# A minibinder on the surface of an NADH-dependent flavin reductase

The binder covered a mixed surface of its target, an NADH-dependent flavin reductase. Strands there presented aromatic and small polar side chains, while nearby helices and loops offered exposed backbone, arginines and lysines.

Target sequence: MTEAPATTKNIDPRELRNAFGKFATGVTVVTCRTPDGTPHGATVNAFTAVSLDPPLAQVTLIRGNKASQYLEDQPFAINIMAEDQLDLCLNFAGKPMAAPPEWRSDEGIPVLCGNAATIECKPWRIYDGGDHIIVIGEVTDIEVTDANPLLFFSGKFRELGPHCEGSPWEASGDALAFGWFEGSTSFKSF

Starting binder, 65 residues: SIKEEIYESFERYLEANGGDEEADINYMEVIELFQADISDEEMAAALEEYPDDFEAFMRALRSLL

Modelled complex:
């Protein structure tokens, strides 16, 4: 009866951030051009693969991010950063590098060199996300390399660790005595 | 630069607050605000107002958005 929000407290922001931080992510830099043609980048870890058909990807940006005004009506790129690109991620966040970033080309969608993967997009849709916006792009081109990704976990940038090994989990909880012989214990890549 | 000063203050905050386990604010949140439409002058004013309270400083910056 009472809709009084007496105890609909309030998720403690500290607890919320800690919980979100348990979900490991990669790191991206979203790149586009400003109206005067200058490349612009924003470092974002809130990336999600959305759809294969149509091919859609998502990044989530804080409202007021300068890049957000440029993503509505022009192509942009999602640069999935490699583990050796931390200083480049920080360049777009107030720690400028001594040399300017290297771009793949002076024309077209700005794309950084050396990425683990690159996803080129045209605008699909932008949704309200509270104090953020959800930007969906329709994928028009991709590039994937062998570079290991830069990771973000528990509030810190991290390197990729070794892959997991062990018994398969599908054995109905049977911790089975013997390992599976043919490498069936590896995670399948996506 | 003011952003370098803020990063130094943030690292002191992290050290004082038990690192990533207990810190209320992480690197990505600082990065987000540095990418927002907040001027260096506004950042400097907020840091001067809250030189020893990084959480209050961050709330002050966020209130500009």
């Amino acid at each position: 009866m009472t809709e009084a929000p007496a105890t609909t407290k309030n998720i403690d922001p500290r607890e919320l951030r800690n919980a979100f931080g348990k979900f490991a992510t990669g790191v991206t830099v979203v790149t586009c051009r400003t109206p005067d043609g200058t490349p612009h980048g924003a470092t974002v870890n809130a990336f999600t693969a959305v759809s294969l058909d149509p091919p859609l990807a998502q990044v989530t940006l804080i409202r007021g991010n300068k890049a957000s005004q440029y993503l509505e009506d022009q192509p942009f790129a999602i640069n999935i950063m490699a583990e050796d690109q931390l200083d480049l991620c920080l360049n777009f966040a107030g720690k400028p590098m001594a040399a300017p970033p290297e771009w793949r080309s002076d024309e077209g969608i700005p794309v950084l060199c050396g990425n683990a993967a690159t996803i080129e997009c045209k605008p699909w849709r932008i949704y309200d996300g509270g104090d953020h916006i959800i930007v969906i792009g329709e994928v028009t081109d991709i590039e994937v390399t062998d570079a290991n990704p830069l990771l973000f976990f528990s509030g810190k940038f991290r390197e990729l660790g070794p892959h997991c090994e062990g018994s398969p989990w599908e054995a109905s909880g049977d911790a089975l005595a013997f390992g599976w012989f043919e490498g069936s214990t590896s995670f399948k890549s996506f | 630069s003011i952003k370098e000063e803020i990063y130094e203050s943030f690292e002191r905050y992290l050290e004082a607050n038990g690192g990533d386990e207990e810190a209320d604010i992480n690197y990505m949140e600082v990065i987000e605000l540095f990418q927002a439409d907040i001027s260096d002058e506004e950042m400097a004013a907020a840091l001067e107002e809250y030189p020893d309270d990084f959480e209050a400083f961050m709330r002050a910056l966020r209130s500009l958005l």

All structures and binding changes described here were computed, not measured. Each round made one or more replacements in the reference, meaning the best design up to that point.

## The second helix and the loop before it

Round 1 put histidine in place of Met28, a residue of the binder's second helix that lay against target Asn45, Phe152 and Phe157. Relative to the reference, this greatly weakened the predicted association. No reliable bound structure emerged, and methionine stayed. A polar ring probably suited the two phenylalanines less well than a flexible, nonpolar chain.

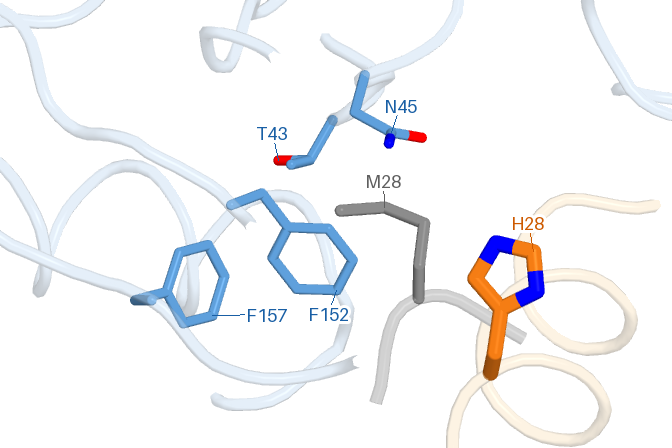
Histidine (orange) in place of binder Met28 (gray), with target Thr43, Asn45, Phe152 and Phe157 in blue. Only one of the repeated predictions is pictured each time, with dashes for its possible hydrogen bonds; some don't hold up in repeat predictions, and the text doesn't count them.

Round 2 put leucine in place of Asp20, histidine in place of Glu21 and serine in place of Met28. Asp20 had touched target Lys156, Glu21 had lacked a steady partner, and Met28 had met the phenylalanines. The variant's predicted engagement faded sharply. It could not be placed on the target with confidence and was dropped. Serine may have left a nonpolar space unfilled, although its effect was not isolated.

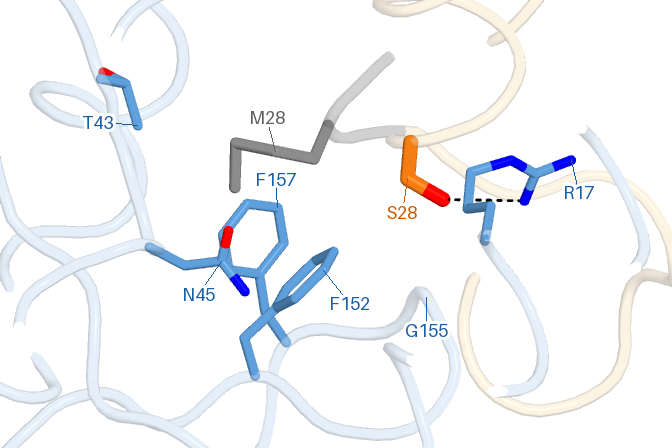
Serine in place of binder Met28, with target residues including Asn45, Phe152 and Phe157.

Round 3 put proline in place of Asp20, the binder loop residue resting on target Lys156. Predicted affinity rose, and this variant became the reference. Proline itself only grazed Lys156, but the backbones of binder Ala23 and Tyr27 gained hydrogen bonds to target Lys156 and Gly155, respectively, while some contacts elsewhere lapsed. Because proline restricts backbone rotation, it may have held the loop in a shape suited to those bonds.

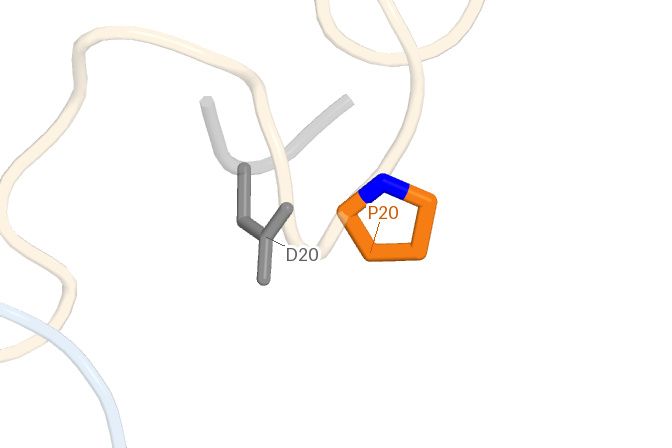
Proline in place of binder Asp20, with the earlier binder superimposed on the new pose.

Round 4 put arginine in place of Asp24, which had formed a salt bridge with target Arg14. Against the reference, the replacement lost on predicted binding and was discarded. The new arginine scarcely reached Arg14. Exchanging an attractive pair for two positive charges plausibly cost more than the contacts gained elsewhere repaid.

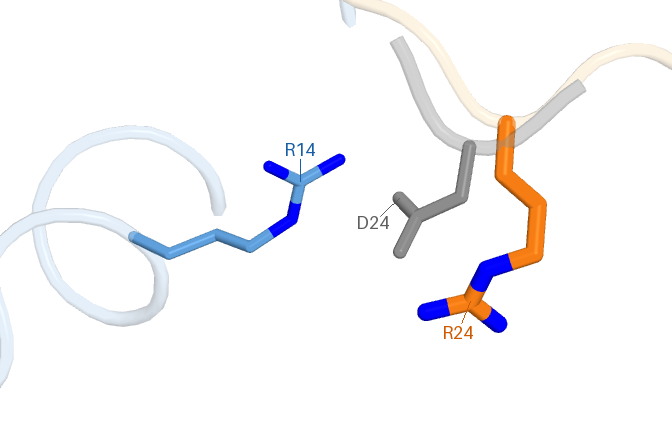
Arginine in place of binder Asp24, with target Arg14.

## Along the second helix and both flanking loops

Round 5 put tryptophan in place of Glu32, serine in place of Ala36 and leucine in place of Asp37. Glu32 had touched target Ile62 and hydrogen-bonded to His132. Ala36 had brushed target Gly64 and Asn65, while Asp37 had touched target Lys66 and shared a backbone hydrogen bond with Gly64. Together, the replacements seemed to strongly disfavor complex formation in the prediction. No dependable complex resulted, and the reference stood. Added bulk or lost polar groups could have been responsible.

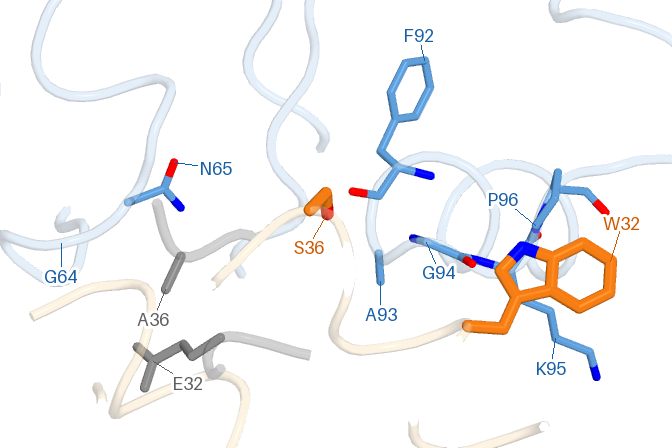
Tryptophan in place of binder Glu32 and serine in place of Ala36, overlaid on the earlier pose, with target Gly64, Asn65 and Phe92 through Pro96.

Round 6 put methionine in place of Glu21, which had only skimmed target Lys156. This weakened the modelled association, so glutamate remained. Methionine settled against target Ser154 and Lys156, but the backbone hydrogen bonds from binder Ala23 and Tyr27 disappeared. The new packing may have pulled the loop out of alignment.

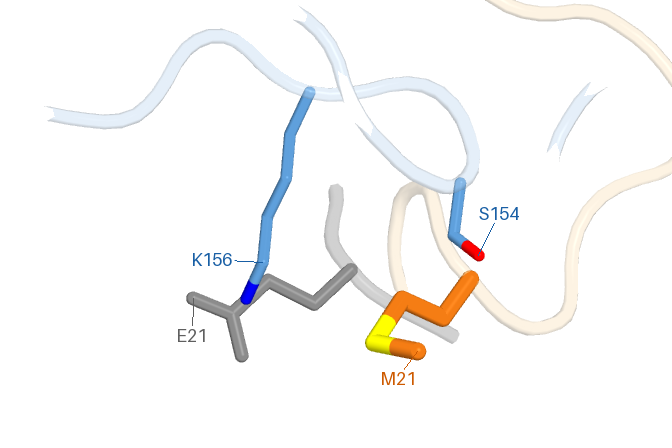
Methionine in place of binder Glu21, with target Ser154 and Lys156 and the earlier binder superimposed on the new pose.

Round 7 put phenylalanine in place of Ile31, threonine in place of Gln35 and aspartate in place of Glu55. Ile31 had contacted target Thr43, Ala93 and Phe157. Gln35 had sat among target Ala42, Thr43, Phe92 and Ala93, hydrogen-bonding to the backbones of Thr43 and Lys66, whereas Glu55 had hardly met target Arg14. Predicted engagement dropped steeply. The variant had no convincing bound arrangement and was set aside. Phenylalanine may have been too bulky or threonine too short, but neither was tested alone.

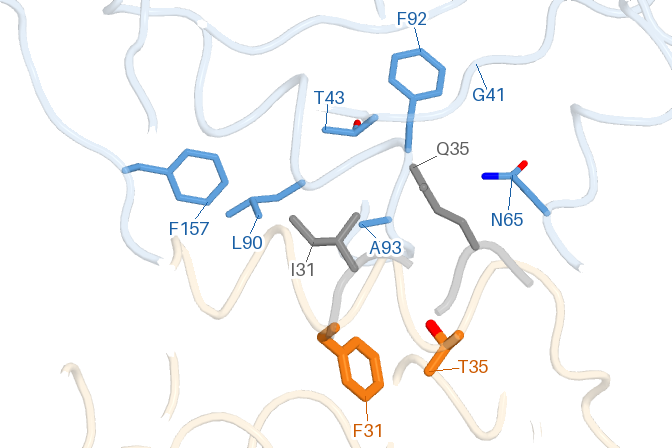
Threonine in place of binder Gln35 and phenylalanine in place of Ile31, overlaid on the earlier pose, with target residues including Thr43, Phe92, Ala93 and Phe157.

## Where the first two helices met the target

Round 8 put tryptophan in place of Tyr7, aspartate in place of Asn26 and phenylalanine in place of Met28. Tyr7, in the first helix, had lain on target Gly94 and Lys95 and hydrogen-bonded to the backbones of Ala93 and Lys95. Asn26 had touched target Arg17, Phe152 and Gly155, and Met28 had contacted target Thr43 through Asn45 and both phenylalanines. With all three replacements, expected affinity rose, and the variant became the reference.

Tryptophan spread onto target Leu90 and Ala93 while keeping the Ala93 hydrogen bond, and binder Glu11 gained a salt bridge to target Lys95. Asp26 kept the same neighbors, and Phe28 additionally reached target Val27. Broader aromatic packing or a negative charge beside Arg17 might have helped, but this round could not apportion the credit.

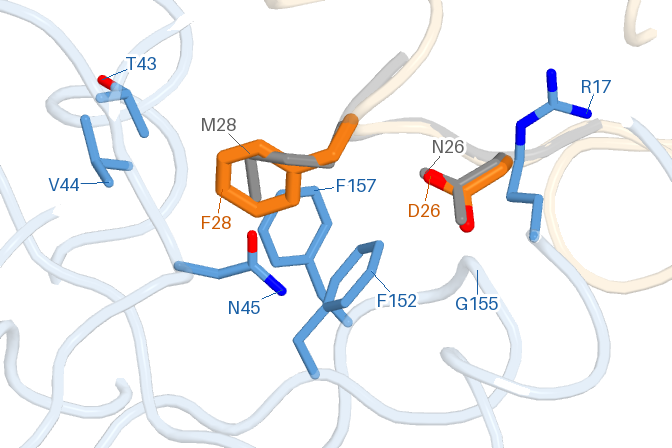
Phenylalanine in place of binder Met28 and aspartate in place of Asn26, with target residues including Arg17, Asn45, Phe152 and Phe157.

Round 9 put methionine in place of Phe28, whose ring had touched target Val27, Thr43 through Asn45, Phe152 and Phe157. Methionine won on predicted binding and was carried forward. The Val27 contact vanished, but binder Ile31 gained contacts with target Thr43 and Leu90, suggesting that the slimmer side chain let the helix seat better. The previous gain therefore appeared to come from Trp7, Asp26 or both.

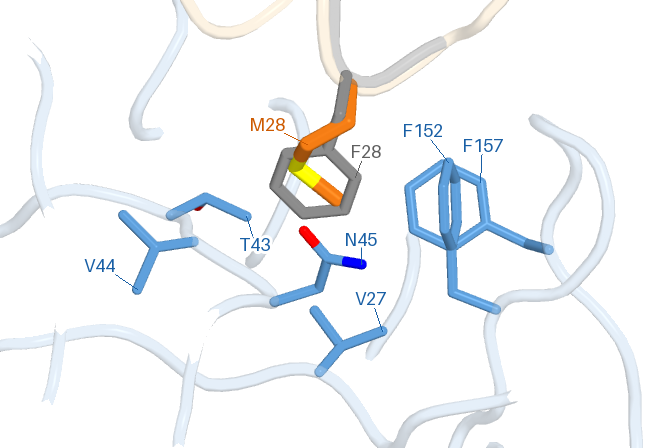
Methionine in place of binder Phe28, with target Val27, Thr43 through Asn45, Phe152 and Phe157.

Round 10 put proline in place of Glu32, the hydrogen-bond partner of target His132. Relative to the reference, this seemed to make modelled complex formation much less favorable. No trustworthy placement was found, and glutamate stayed. Proline could not supply that side-chain bond and, lacking a backbone amide hydrogen, probably disturbed the helix too.

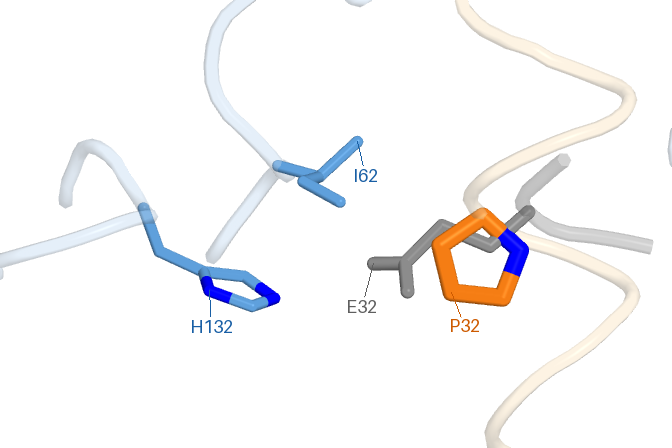
Proline in place of binder Glu32, with target Ile62 and His132.

Round 11 put glutamine in place of Trp7, which had covered target Leu90 and Ala93 through Lys95. The computed association weakened greatly, so tryptophan was retained. Glutamine made only glancing contact with Gly94 and Lys95, and both the hydrogen bond to Ala93 and binder Glu11's salt bridge were lost. This stretch apparently suited a broad ring that could both pack and donate a hydrogen bond, as tyrosine and tryptophan had.

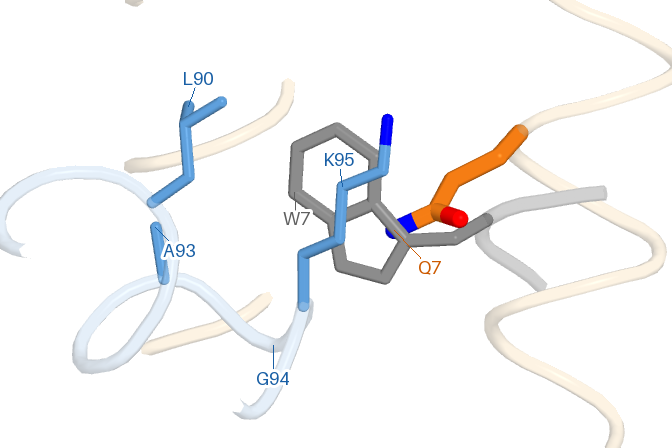
Glutamine in place of binder Trp7, with target Leu90, Ala93, Gly94 and Lys95.

Round 12 put serine in place of Lys3, arginine in place of Met28 and leucine in place of Glu32. The old residues had contacted, respectively, target Gly94, the site around Phe152 and Phe157, and His132. The variant's predicted engagement fell far below that of the reference, which was kept. Its bound geometry was uncertain. Burying a charge at position 28 was a plausible cause, as was losing the bond to His132.

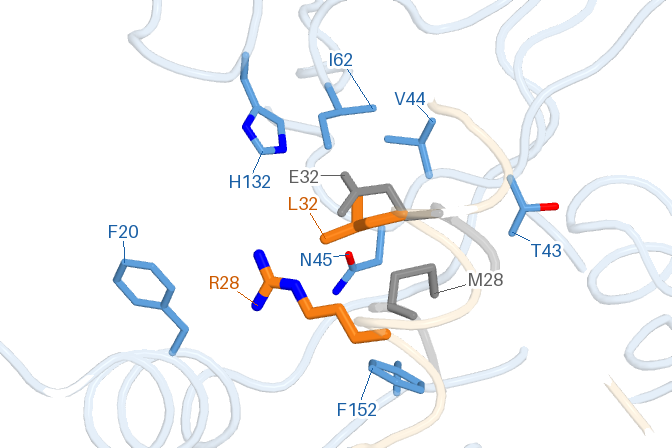
Arginine in place of binder Met28 and leucine in place of Glu32, with target residues including Asn45, Ile62, His132 and Phe152.

## The two ends of the second helix

Round 13 put leucine in place of Asp26, which had rested against target Arg17 and Gly155 just before the helix. With leucine, expected affinity fell sharply. No clear binding mode remained, and aspartate stayed. Aspartate and asparagine, both accommodated here, often cap the start of a helix, so leucine may have removed a structural support as well as a polar neighbor for Arg17.

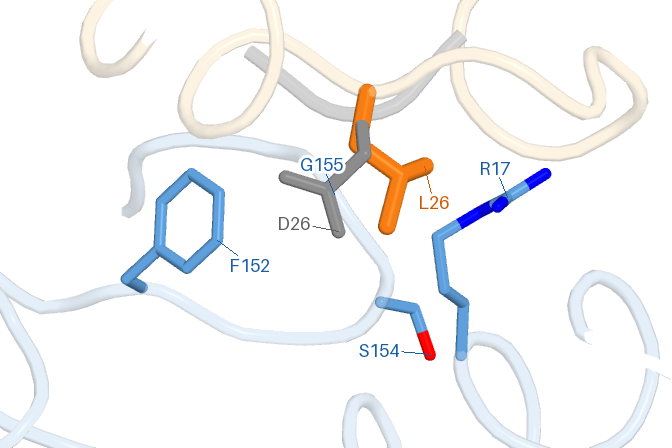
Leucine in place of binder Asp26, with target Arg17, Phe152, Ser154 and Gly155.

Round 14 put serine in place of Ala36, which had lightly touched target Gly64 and Asn65. The variant roughly tied with the reference on predicted binding and was not adopted. Serine brushed the same residues and target Lys66, suggesting a peripheral position that accepted either small side chain. The loss in round 5 thus more likely arose from its other replacements.

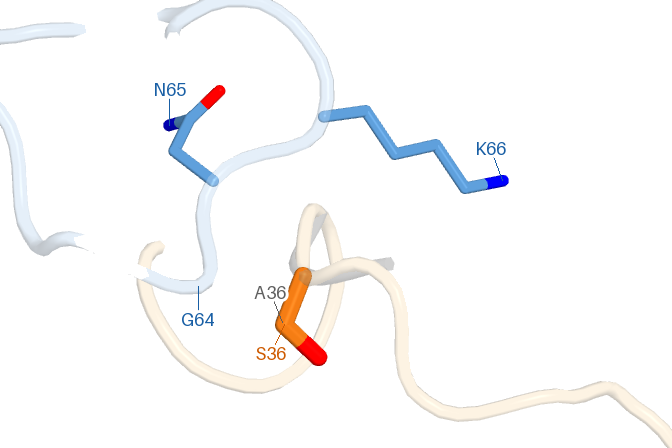
Serine in place of binder Ala36, with target Gly64, Asn65 and Lys66.

Round 15 put leucine in place of Gln35, which had fitted against target Ala42, Thr43 and Ala93 and hydrogen-bonded to the Thr43 backbone. This seemed to heavily disfavor predicted complex formation. The variant could not be positioned reliably, and glutamine remained. Leucine has no side-chain amide and probably left that backbone group without a partner.

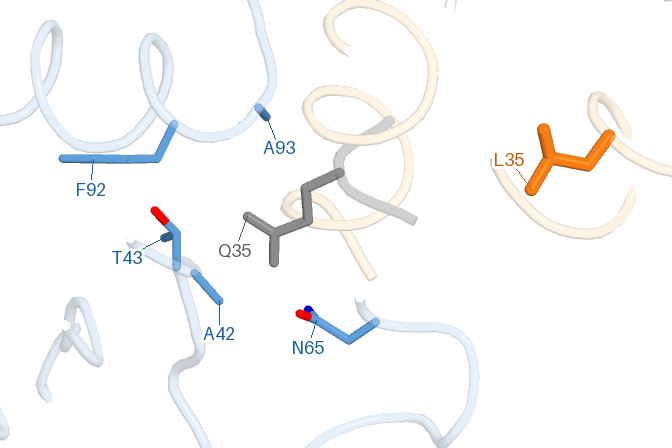
Leucine in place of binder Gln35, overlaid on the earlier pose, with target Ala42, Thr43, Asn65, Phe92 and Ala93.

## The interface as a whole

The best design was that of round 9, predicted to bind far better than the starting binder. It carried tryptophan in place of Tyr7, proline in place of Asp20 and aspartate in place of Asn26.

Final sequence: SIKEEIWESFERYLEANGGPEEADIDYMEVIELFQADISDEEMAAALEEYPDDFEAFMRALRSLL

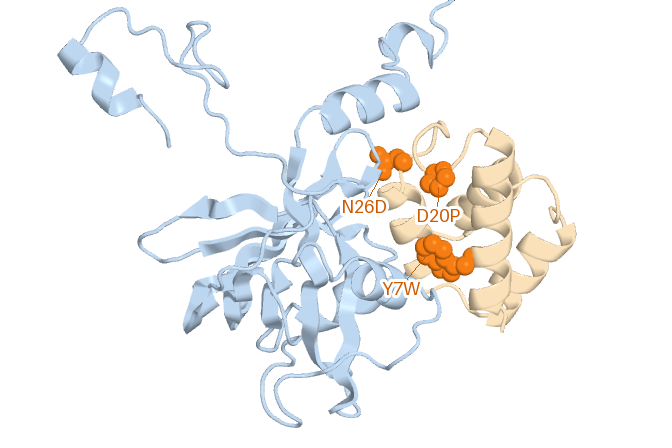
The final complex, with the target pale blue, the binder pale orange and side chains that differ from the start as orange spheres.

The predictions favored a nonpolar center, with flexible methionine at binder position 28 against target Phe152 and Phe157. Ile31 packed alongside, though it was never varied alone. Around that center, they favored a large, hydrogen-bonding aromatic at position 7, proline at 20, an acid at 24 facing target Arg14, and a short polar residue at 26. Glutamate at 32 and glutamine at 35 supplied hydrogen bonds to target His132 and the Thr43 backbone.

The predictions argued against polar residues at 28, positive charge at 24, proline within the second helix, and nonpolar replacements at 21, 26 or 35. Extra side-chain contacts were no advantage when neighboring residues gave up their own packing or backbone hydrogen bonds.